The target is an MSP domain-containing protein from Caenorhabditis.

Target sequence: MGVELSLDPPVCPIQAMGGKSTHKMINHTDKIIAFKIKSSNNSNYSVNQIFGIIKVSETFTLVITRKPGKPQADKLVIQYVAIGEDVTDAKAVFATPNPTGVFDGETIIKLSAAE

Starting nanobody, numbered sequentially along the chain: QVQLVESGGGSVQAGGSLRLSCAASGNTLYINTFGWFRQAPGKEREGVAALRAYSGRTYYADSVKGRFTVSLDNAKNTVYLQMNSLKPEDTALYYCAAAENLPVSYRFLPGGYAYWGQGTQVTVSA

Co-folded model of the target and the binder:
Amino acid sequence: MGVELSLDPPVCPIQAMGGKSTHKMINHTDKIIAFKIKSSNNSNYSVNQIFGIIKVSETFTLVITRKPGKPQADKLVIQYVAIGEDVTDAKAVFATPNPTGVFDGETIIKLSAAE
Amino acid sequence: QVQLVESGGGSVQAGGSLRLSCAASGNTLYINTFGWFRQAPGKEREGVAALRAYSGRTYYADSVKGRFTVSLDNAKNTVYLQMNSLKPEDTALYYCAAAENLPVSYRFLPGGYAYWGQGTQVTVSA
Repeated sequence: MGVELSLDPPVCPIQAMGGKSTHKMINHTDKIIAFKIKSSNNSNYSVNQIFGIIKVSETFTLVITRKPGKPQADKLVIQYVAIGEDVTDAKAVFATPNPTGVFDGETIIKLSAAE
Repeated sequence: QVQLVESGGGSVQAGGSLRLSCAASGNTLYINTFGWFRQAPGKEREGVAALRAYSGRTYYADSVKGRFTVSLDNAKNTVYLQMNSLKPEDTALYYCAAAENLPVSYRFLPGGYAYWGQGTQVTVSA
């Protein structure tokens, strides 16, 4: 199928009053990936870790936190690239504009706190 | 719901240039990929160029590499296809398409795209 990186559970249920949700971020590719997470609403949303590395068939525990605020549709963008086994610093990978690797991807997670 | 409207098609002599535009409206927040496709009479629709909405990374079919450039103007919510050094075989109906969470390997597969424009005709005469 075409899903390269996913969350389990895939839905972030946090409403406008705020809260936390916990997801397994799953690397479905056959490559080690480095990731970078950005939010369309940094005022209300934060994550436990912005940069990371996920080895083949490994997971990363992503915790999404929302501060109370007005209902608003937002997103997380998870940008990821394939890296070699000797890479240990995900932040450095993303220091160059449009980082290059054997493989790259972008996964959008909907943040639809409508209530 | 996302609406896409292409414009900029027309007739040009071989060696000439055209710039196609694709105005996106509606809820574009979750679009991760824009694509340009074309379909000549009697042929299957084929992918020409694709662009990642967040990173800006671009991809091109071999037949157009070096001649076509795809870009996005976020302020206008408009995708462009700059077509240079046009050849008669570039003659086709050109479509803009958009997708949510499209894997990069599917970038040139029409079935991966949920939203489509009406198409704009490009005709290149010898």

Every structure and binding effect described here is predicted by computation rather than measured.

## Mutant 1

Q: What happens when the starting binder takes Y30Q in CDR1, S55Q in CDR2 and P103R in CDR3?

A: Predicted binding is greatly reduced. Originally, Y30 lies against target K75 and K110 and hydrogen-bonds to the D74 backbone, S55 hydrogen-bonds to target E106, and P103 touches target E4. The mutant has no reliable pose, so its contacts cannot explain the loss. The starting design remains the running best.

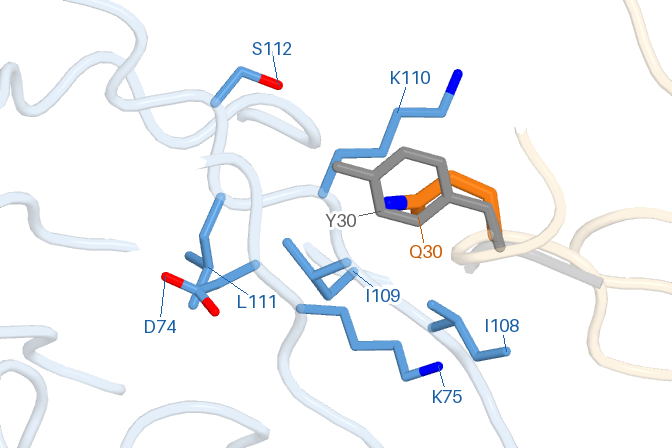
Y30Q near target D74, K75 and K110, with the old side chain gray, the new one orange and target residues blue. In every panel, a dashed line is a polar contact in that particular model; some don't hold up in repeat predictions, and the text doesn't count them.

## Mutant 2

Q: How does Y54R in CDR2 compare with the running best?

A: Predicted affinity decreases. The tyrosine rests on target K38, V77 and E106. Arginine forms a salt bridge with E106 and a hydrogen bond with target N98, but leaves V77 and brings positive charge close to K38. Binder R52 and S55 also lose their contacts with E106. Repulsion and these losses probably outweigh the new bonds, and arginine is not kept.

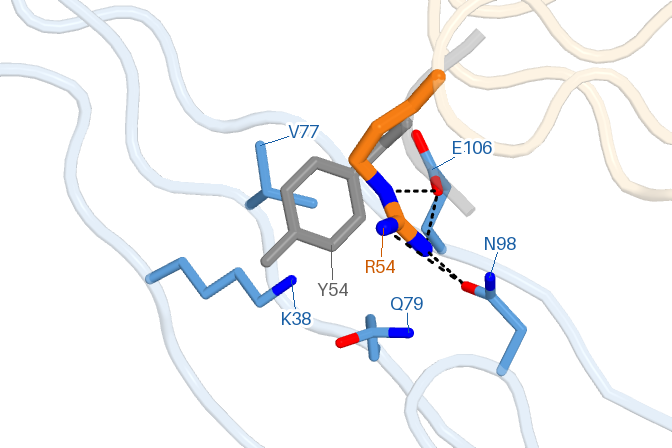
Y54R with target K38, V77, N98 and E106.

## Mutant 3

Q: What does Y54H do at the same position?

A: Predicted binding is improved. Histidine leaves target K38, keeps contact with V77 and E106, reaches I108, and hydrogen-bonds to K75 and E106. Its compact ring can both donate and accept hydrogen bonds, which plausibly suits a site with opposite charges beside a nonpolar patch. Binder R52 gains a salt bridge with target D104, though binder N101 stops packing against I108. Y54H is carried forward.

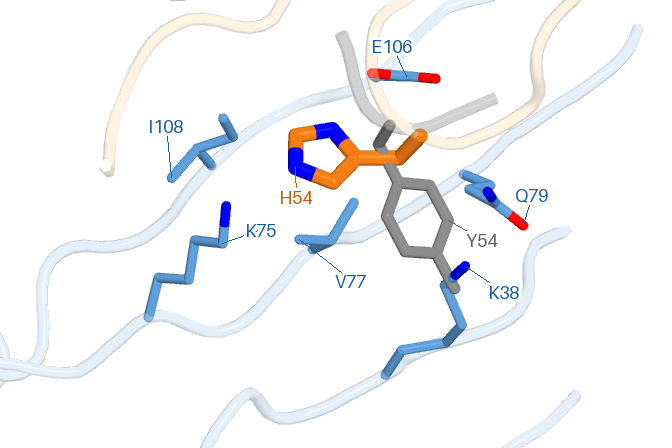
Y54H with target K75, V77, E106 and I108.

## Mutant 4

Q: What follows from N32D in CDR1, H54V in CDR2 and Y106L in CDR3?

A: The combination is expected to hurt binding. D32 still touches target I108 but lacks asparagine's hydrogen bond to the E106 backbone. V54 cannot make histidine's side-chain hydrogen bonds and touches only target V77. Binder L106 loses tyrosine's contact with target M1, and the R52 salt bridge to target D104 disappears. Any of these losses could contribute. Mutant 3 stays the running best.

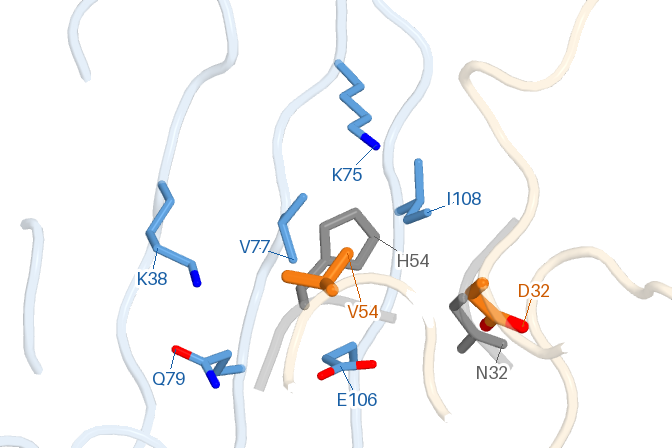
H54V and N32D with target K75, V77, E106 and I108.

## Mutant 5

Q: What is the effect of H54F alone?

A: It is computed to be unfavorable. Phenylalanine sits against target K38, V77 and Q79, giving up the hydrogen bonds to K75 and E106. Binder Y106 gains a hydrogen bond to the target G2 backbone, but R52 loses its salt bridge to target D104. This suggests that histidine's polar atoms matter more than simply having a ring. H54 stays.

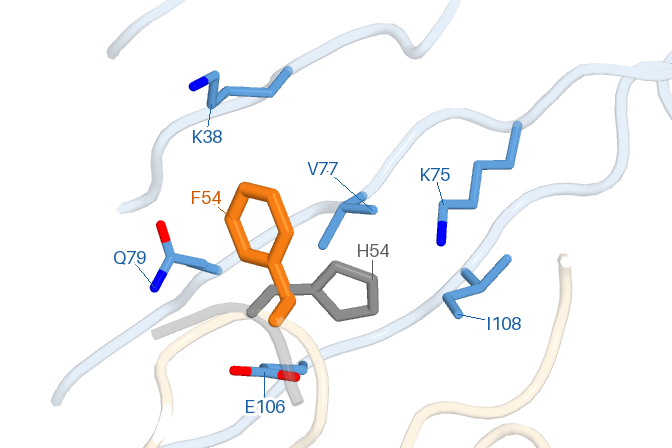
H54F with target K38, K75, V77, Q79 and E106.

## Mutant 6

Q: How does the binder fare with S55Q in CDR2 plus E100W and V104W in CDR3?

A: Predicted affinity decreases sharply. In the running best, S55 hydrogen-bonds to target E106, E100 pairs with target K110, and V104 touches target F103. All the replacements are bulkier, but the mutant's placement is too uncertain to show which causes trouble. None is kept.

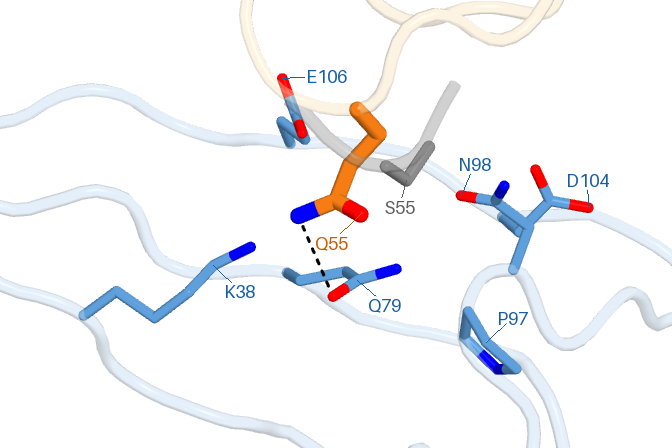
S55Q with target N98, D104 and E106.

## Mutant 7

Q: What comes of pairing L29V in CDR1 with Y106N in CDR3?

A: The pair is expected to reduce affinity substantially. Leucine spans target A73, D74 and K75, whereas the shorter valine reaches only K75, retaining the backbone hydrogen bond to it. Asparagine at binder position 106 loses the contact with target M1. Less packing at both sites is a likely cause, though their shares are unknown. The running best is unchanged.

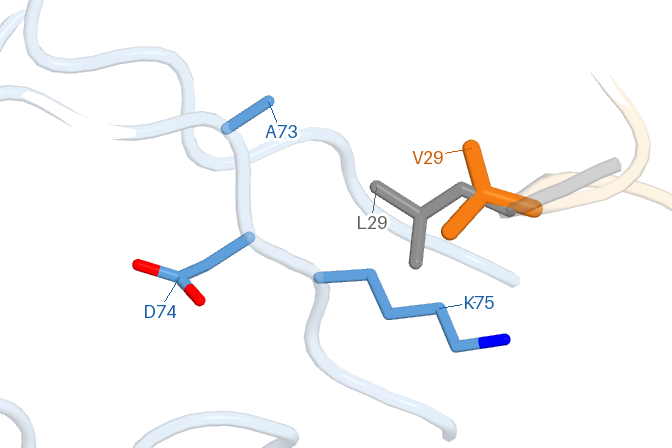
L29V with target A73, D74 and K75.

## Mutant 8

Q: What results from L29F in CDR1 together with S55K in CDR2?

A: Predicted binding is strongly reduced. F29 preserves leucine's contacts with target A73, D74 and K75. K55 loses serine's hydrogen bonds to target E106, touching N98 and placing its charge near target K38. Binder R52 switches its salt bridge from target D104 to E106, and H54 loses its bond to target K75. The lysine is the likelier culprit, but it is not tested alone. Both mutations are dropped.

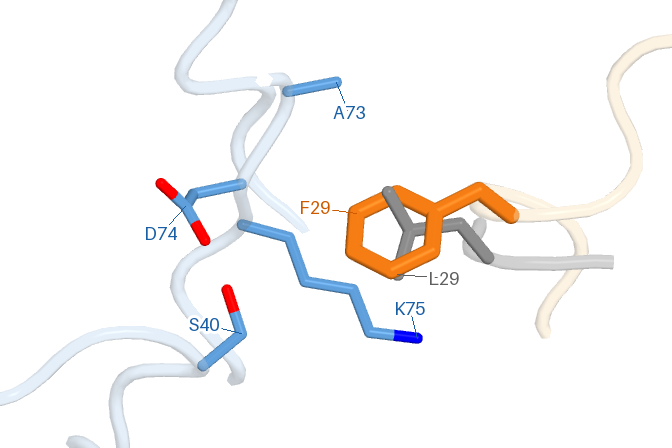
L29F with target A73, D74 and K75.

## Mutant 9

Q: How do N32T in CDR1 and V104N in CDR3 affect the design?

A: Together they are expected to enhance affinity. T32 gives up a hydrogen bond to the target E106 backbone but packs against E106 and I108. Binder N104 retains valine's contact with target F103 and adds hydrogen bonds to target E4 and the target D104 backbone. Its amide seems to use polar partners that valine's side chain cannot, although neither mutation is isolated. Binder R57 also gains contact with target N98, while H54 leaves I108. Both mutations join Y54H in the running best.

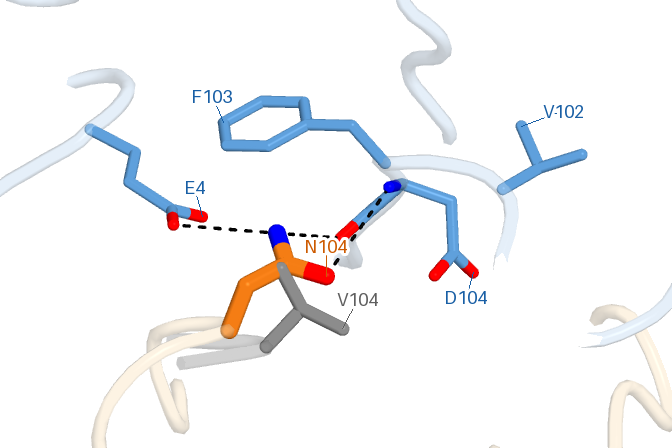
V104N with target E4, F103 and D104.

## Mutant 10

Q: What happens with T58I in CDR2 and Y106P in CDR3?

A: This pair is computed to be highly unfavorable. Binder position 58 has no lasting target contact before or after. Proline at 106 loses tyrosine's contact with target M1, binder P103 also leaves M1, and binder N104 loses a hydrogen bond to target E4. Proline's restricted backbone may reshape CDR3, though an indirect effect of T58I is possible. Mutant 9 remains the running best.

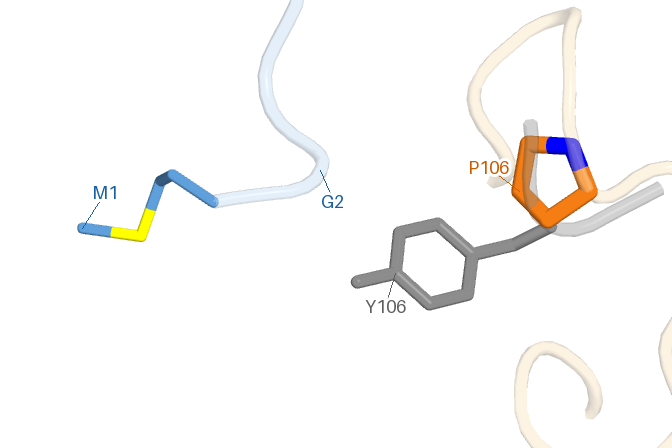
Y106P with target M1 and G2.

## Mutant 11

Q: What do S55N and T58A in CDR2 do alongside G112L in CDR3?

A: Predicted affinity decreases by a wide margin. N55 exchanges serine's hydrogen bonds to target E106 for bonding and packing with N98. A58, like threonine, makes no stable contact, while L112 packs against target M1, which glycine only grazes. Binder T32 and H54 also lose interactions with E106, although R52 gains a salt bridge there. Disruption around E106 may outweigh the added packing. Nothing is carried forward.

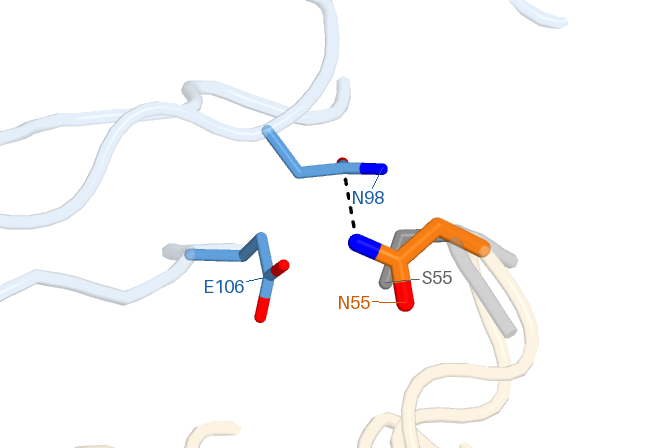
S55N with target N98 and E106, with the old binder superimposed on the new pose.

## Mutant 12

Q: What is the outcome of L29M and Y30F in CDR1 with L109R in CDR3?

A: The combination is expected to help binding. M29 keeps leucine's contacts with target D74 and K75 but leaves A73. F30 lies against target K75, I108 and K110 just as tyrosine does, suggesting that the hydroxyl is dispensable. Binder position 109 has no persistent contact either way. Elsewhere, binder R57 gains a hydrogen bond to target N98 and N101 to the target G2 backbone, while E100 loses its salt bridge to target K110. The mutated residues' own contacts do not explain the gain. All three mutations enter the running best.

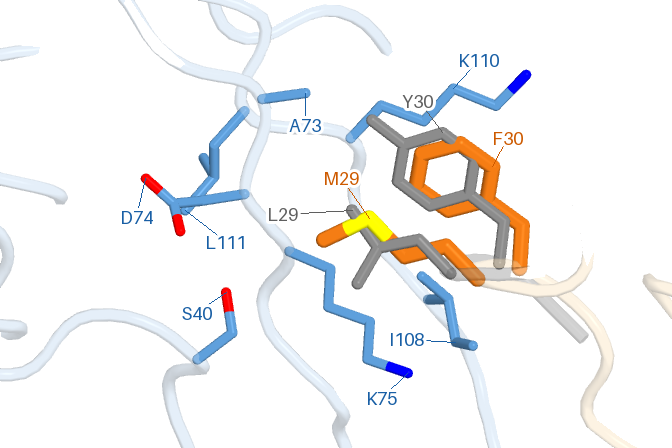
L29M and Y30F with target D74, K75, I108 and K110.

## Mutant 13

Q: What does A53L in CDR2 do by itself?

A: Predicted binding is greatly reduced. Alanine and leucine both only brush target E106. Some contacts return, including the salt bridge from binder E100 to target K110, while the newly gained hydrogen bonds of binder R57 and N101 vanish. The larger side chain may disturb the loop, but the contacts do not clearly account for so large a drop. A53 stays.

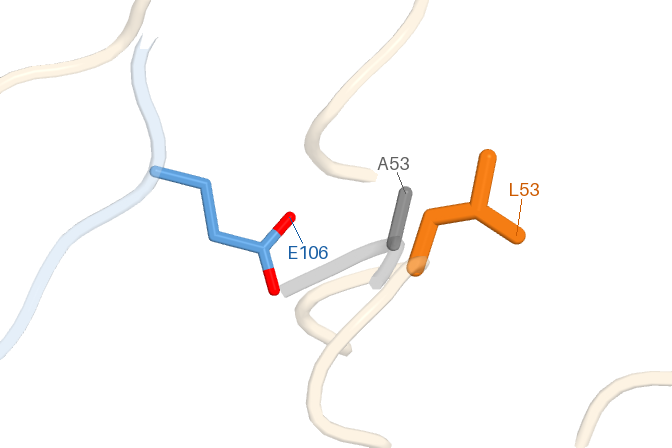
A53L with target E106.

## Mutant 14

Q: How do T32S in CDR1, H54F in CDR2 and Y106R in CDR3 perform together?

A: They are expected to hurt binding considerably. S32 keeps target I108 but loses E106. F54 packs against target K38, V77 and E106 without histidine's hydrogen bonds. Binder R106 leaves target M1 and hardly reaches G2, and R52 loses some contacts with target D104. H54F probably contributes, given its unfavorable prediction alone in mutant 5. The running best is still mutant 12.

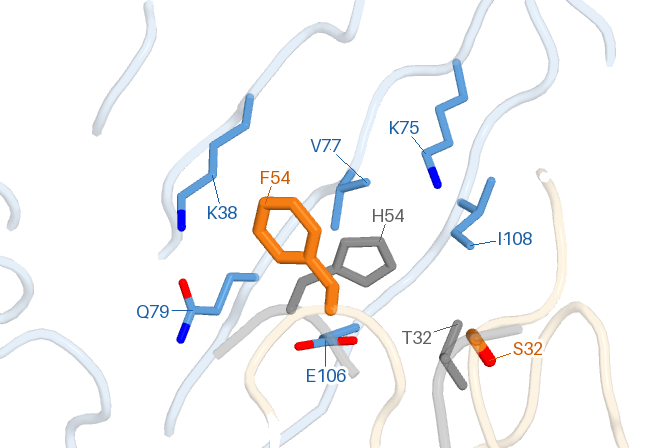
H54F and T32S with target K38, V77, E106 and I108.

## Mutant 15

Q: What is the effect of F30V in CDR1 with P103I in CDR3?

A: Predicted affinity decreases. V30 loses target K75 and only skims I108 and K110, apparently too small to replace the ring. Binder I103 contacts target G2, V3 and E4, where proline contacts M1 and E4. Binder R57 also leaves target N98, and N101 loses its bond to target G2. The two mutations' effects cannot be separated, and neither is kept.

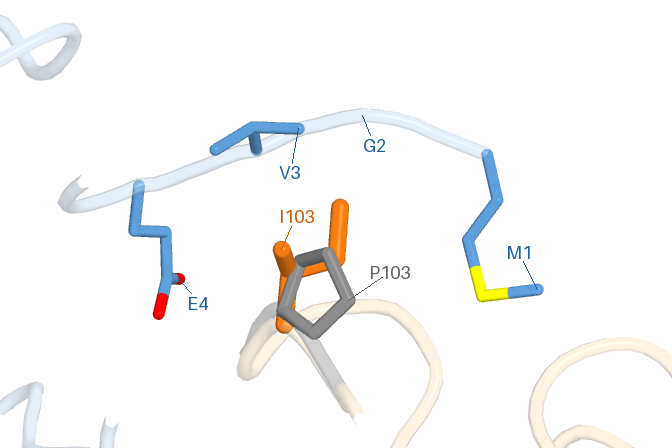
P103I with target M1, G2, V3 and E4.

## What this target wants

The overall best is mutant 12, carrying L29M, Y30F, N32T, Y54H, V104N and L109R. Its predicted binding is greatly improved over the start, and its interface is modelled with confidence.

Final sequence: QVQLVESGGGSVQAGGSLRLSCAASGNTMFITTFGWFRQAPGKEREGVAALRAHSGRTYYADSVKGRFTVSLDNAKNTVYLQMNSLKPEDTALYYCAAAENLPNSYRFRPGGYAYWGQGTQVTVSA

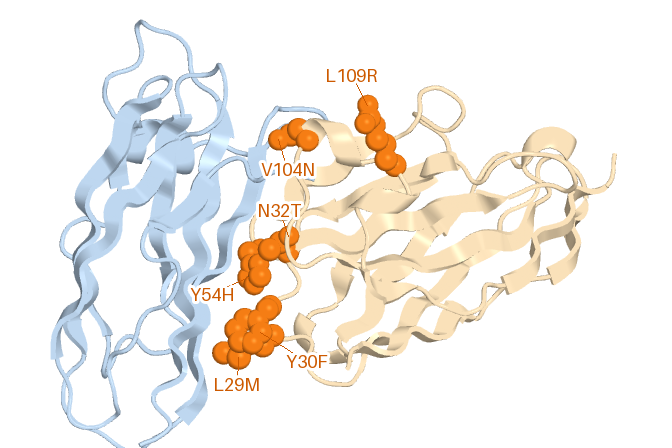
The whole final complex, with the target pale blue, the binder pale orange and side chains that differ from the start as orange spheres.

In CDR1, the predictions favor a long nonpolar side chain at 29 against target D74 and K75, an aromatic ring at 30 across K75, I108 and K110, and threonine at 32 against E106 and I108.

In CDR2, they favor histidine at 54, hydrogen-bonding to target K75 and E106 while covering V77, with small neighbors A53 and S55. Binder R52, R57 and Y59 engage target D104 through charge pairing and hydrogen bonds, though no mutant tests them.

In CDR3, they favor proline at 103 and tyrosine at 106 against target M1, and asparagine at 104 bonding to target E4 and the D104 backbone.

The predictions disfavor leucine at 53, phenylalanine at 54 and positive charge near target K38. Mutants that enlarge S55, replace binder Y106, or put valine at 29 or 30 also all have lower predicted affinity. Those mutations always come with others, so the evidence is less direct than at positions 53 and 54.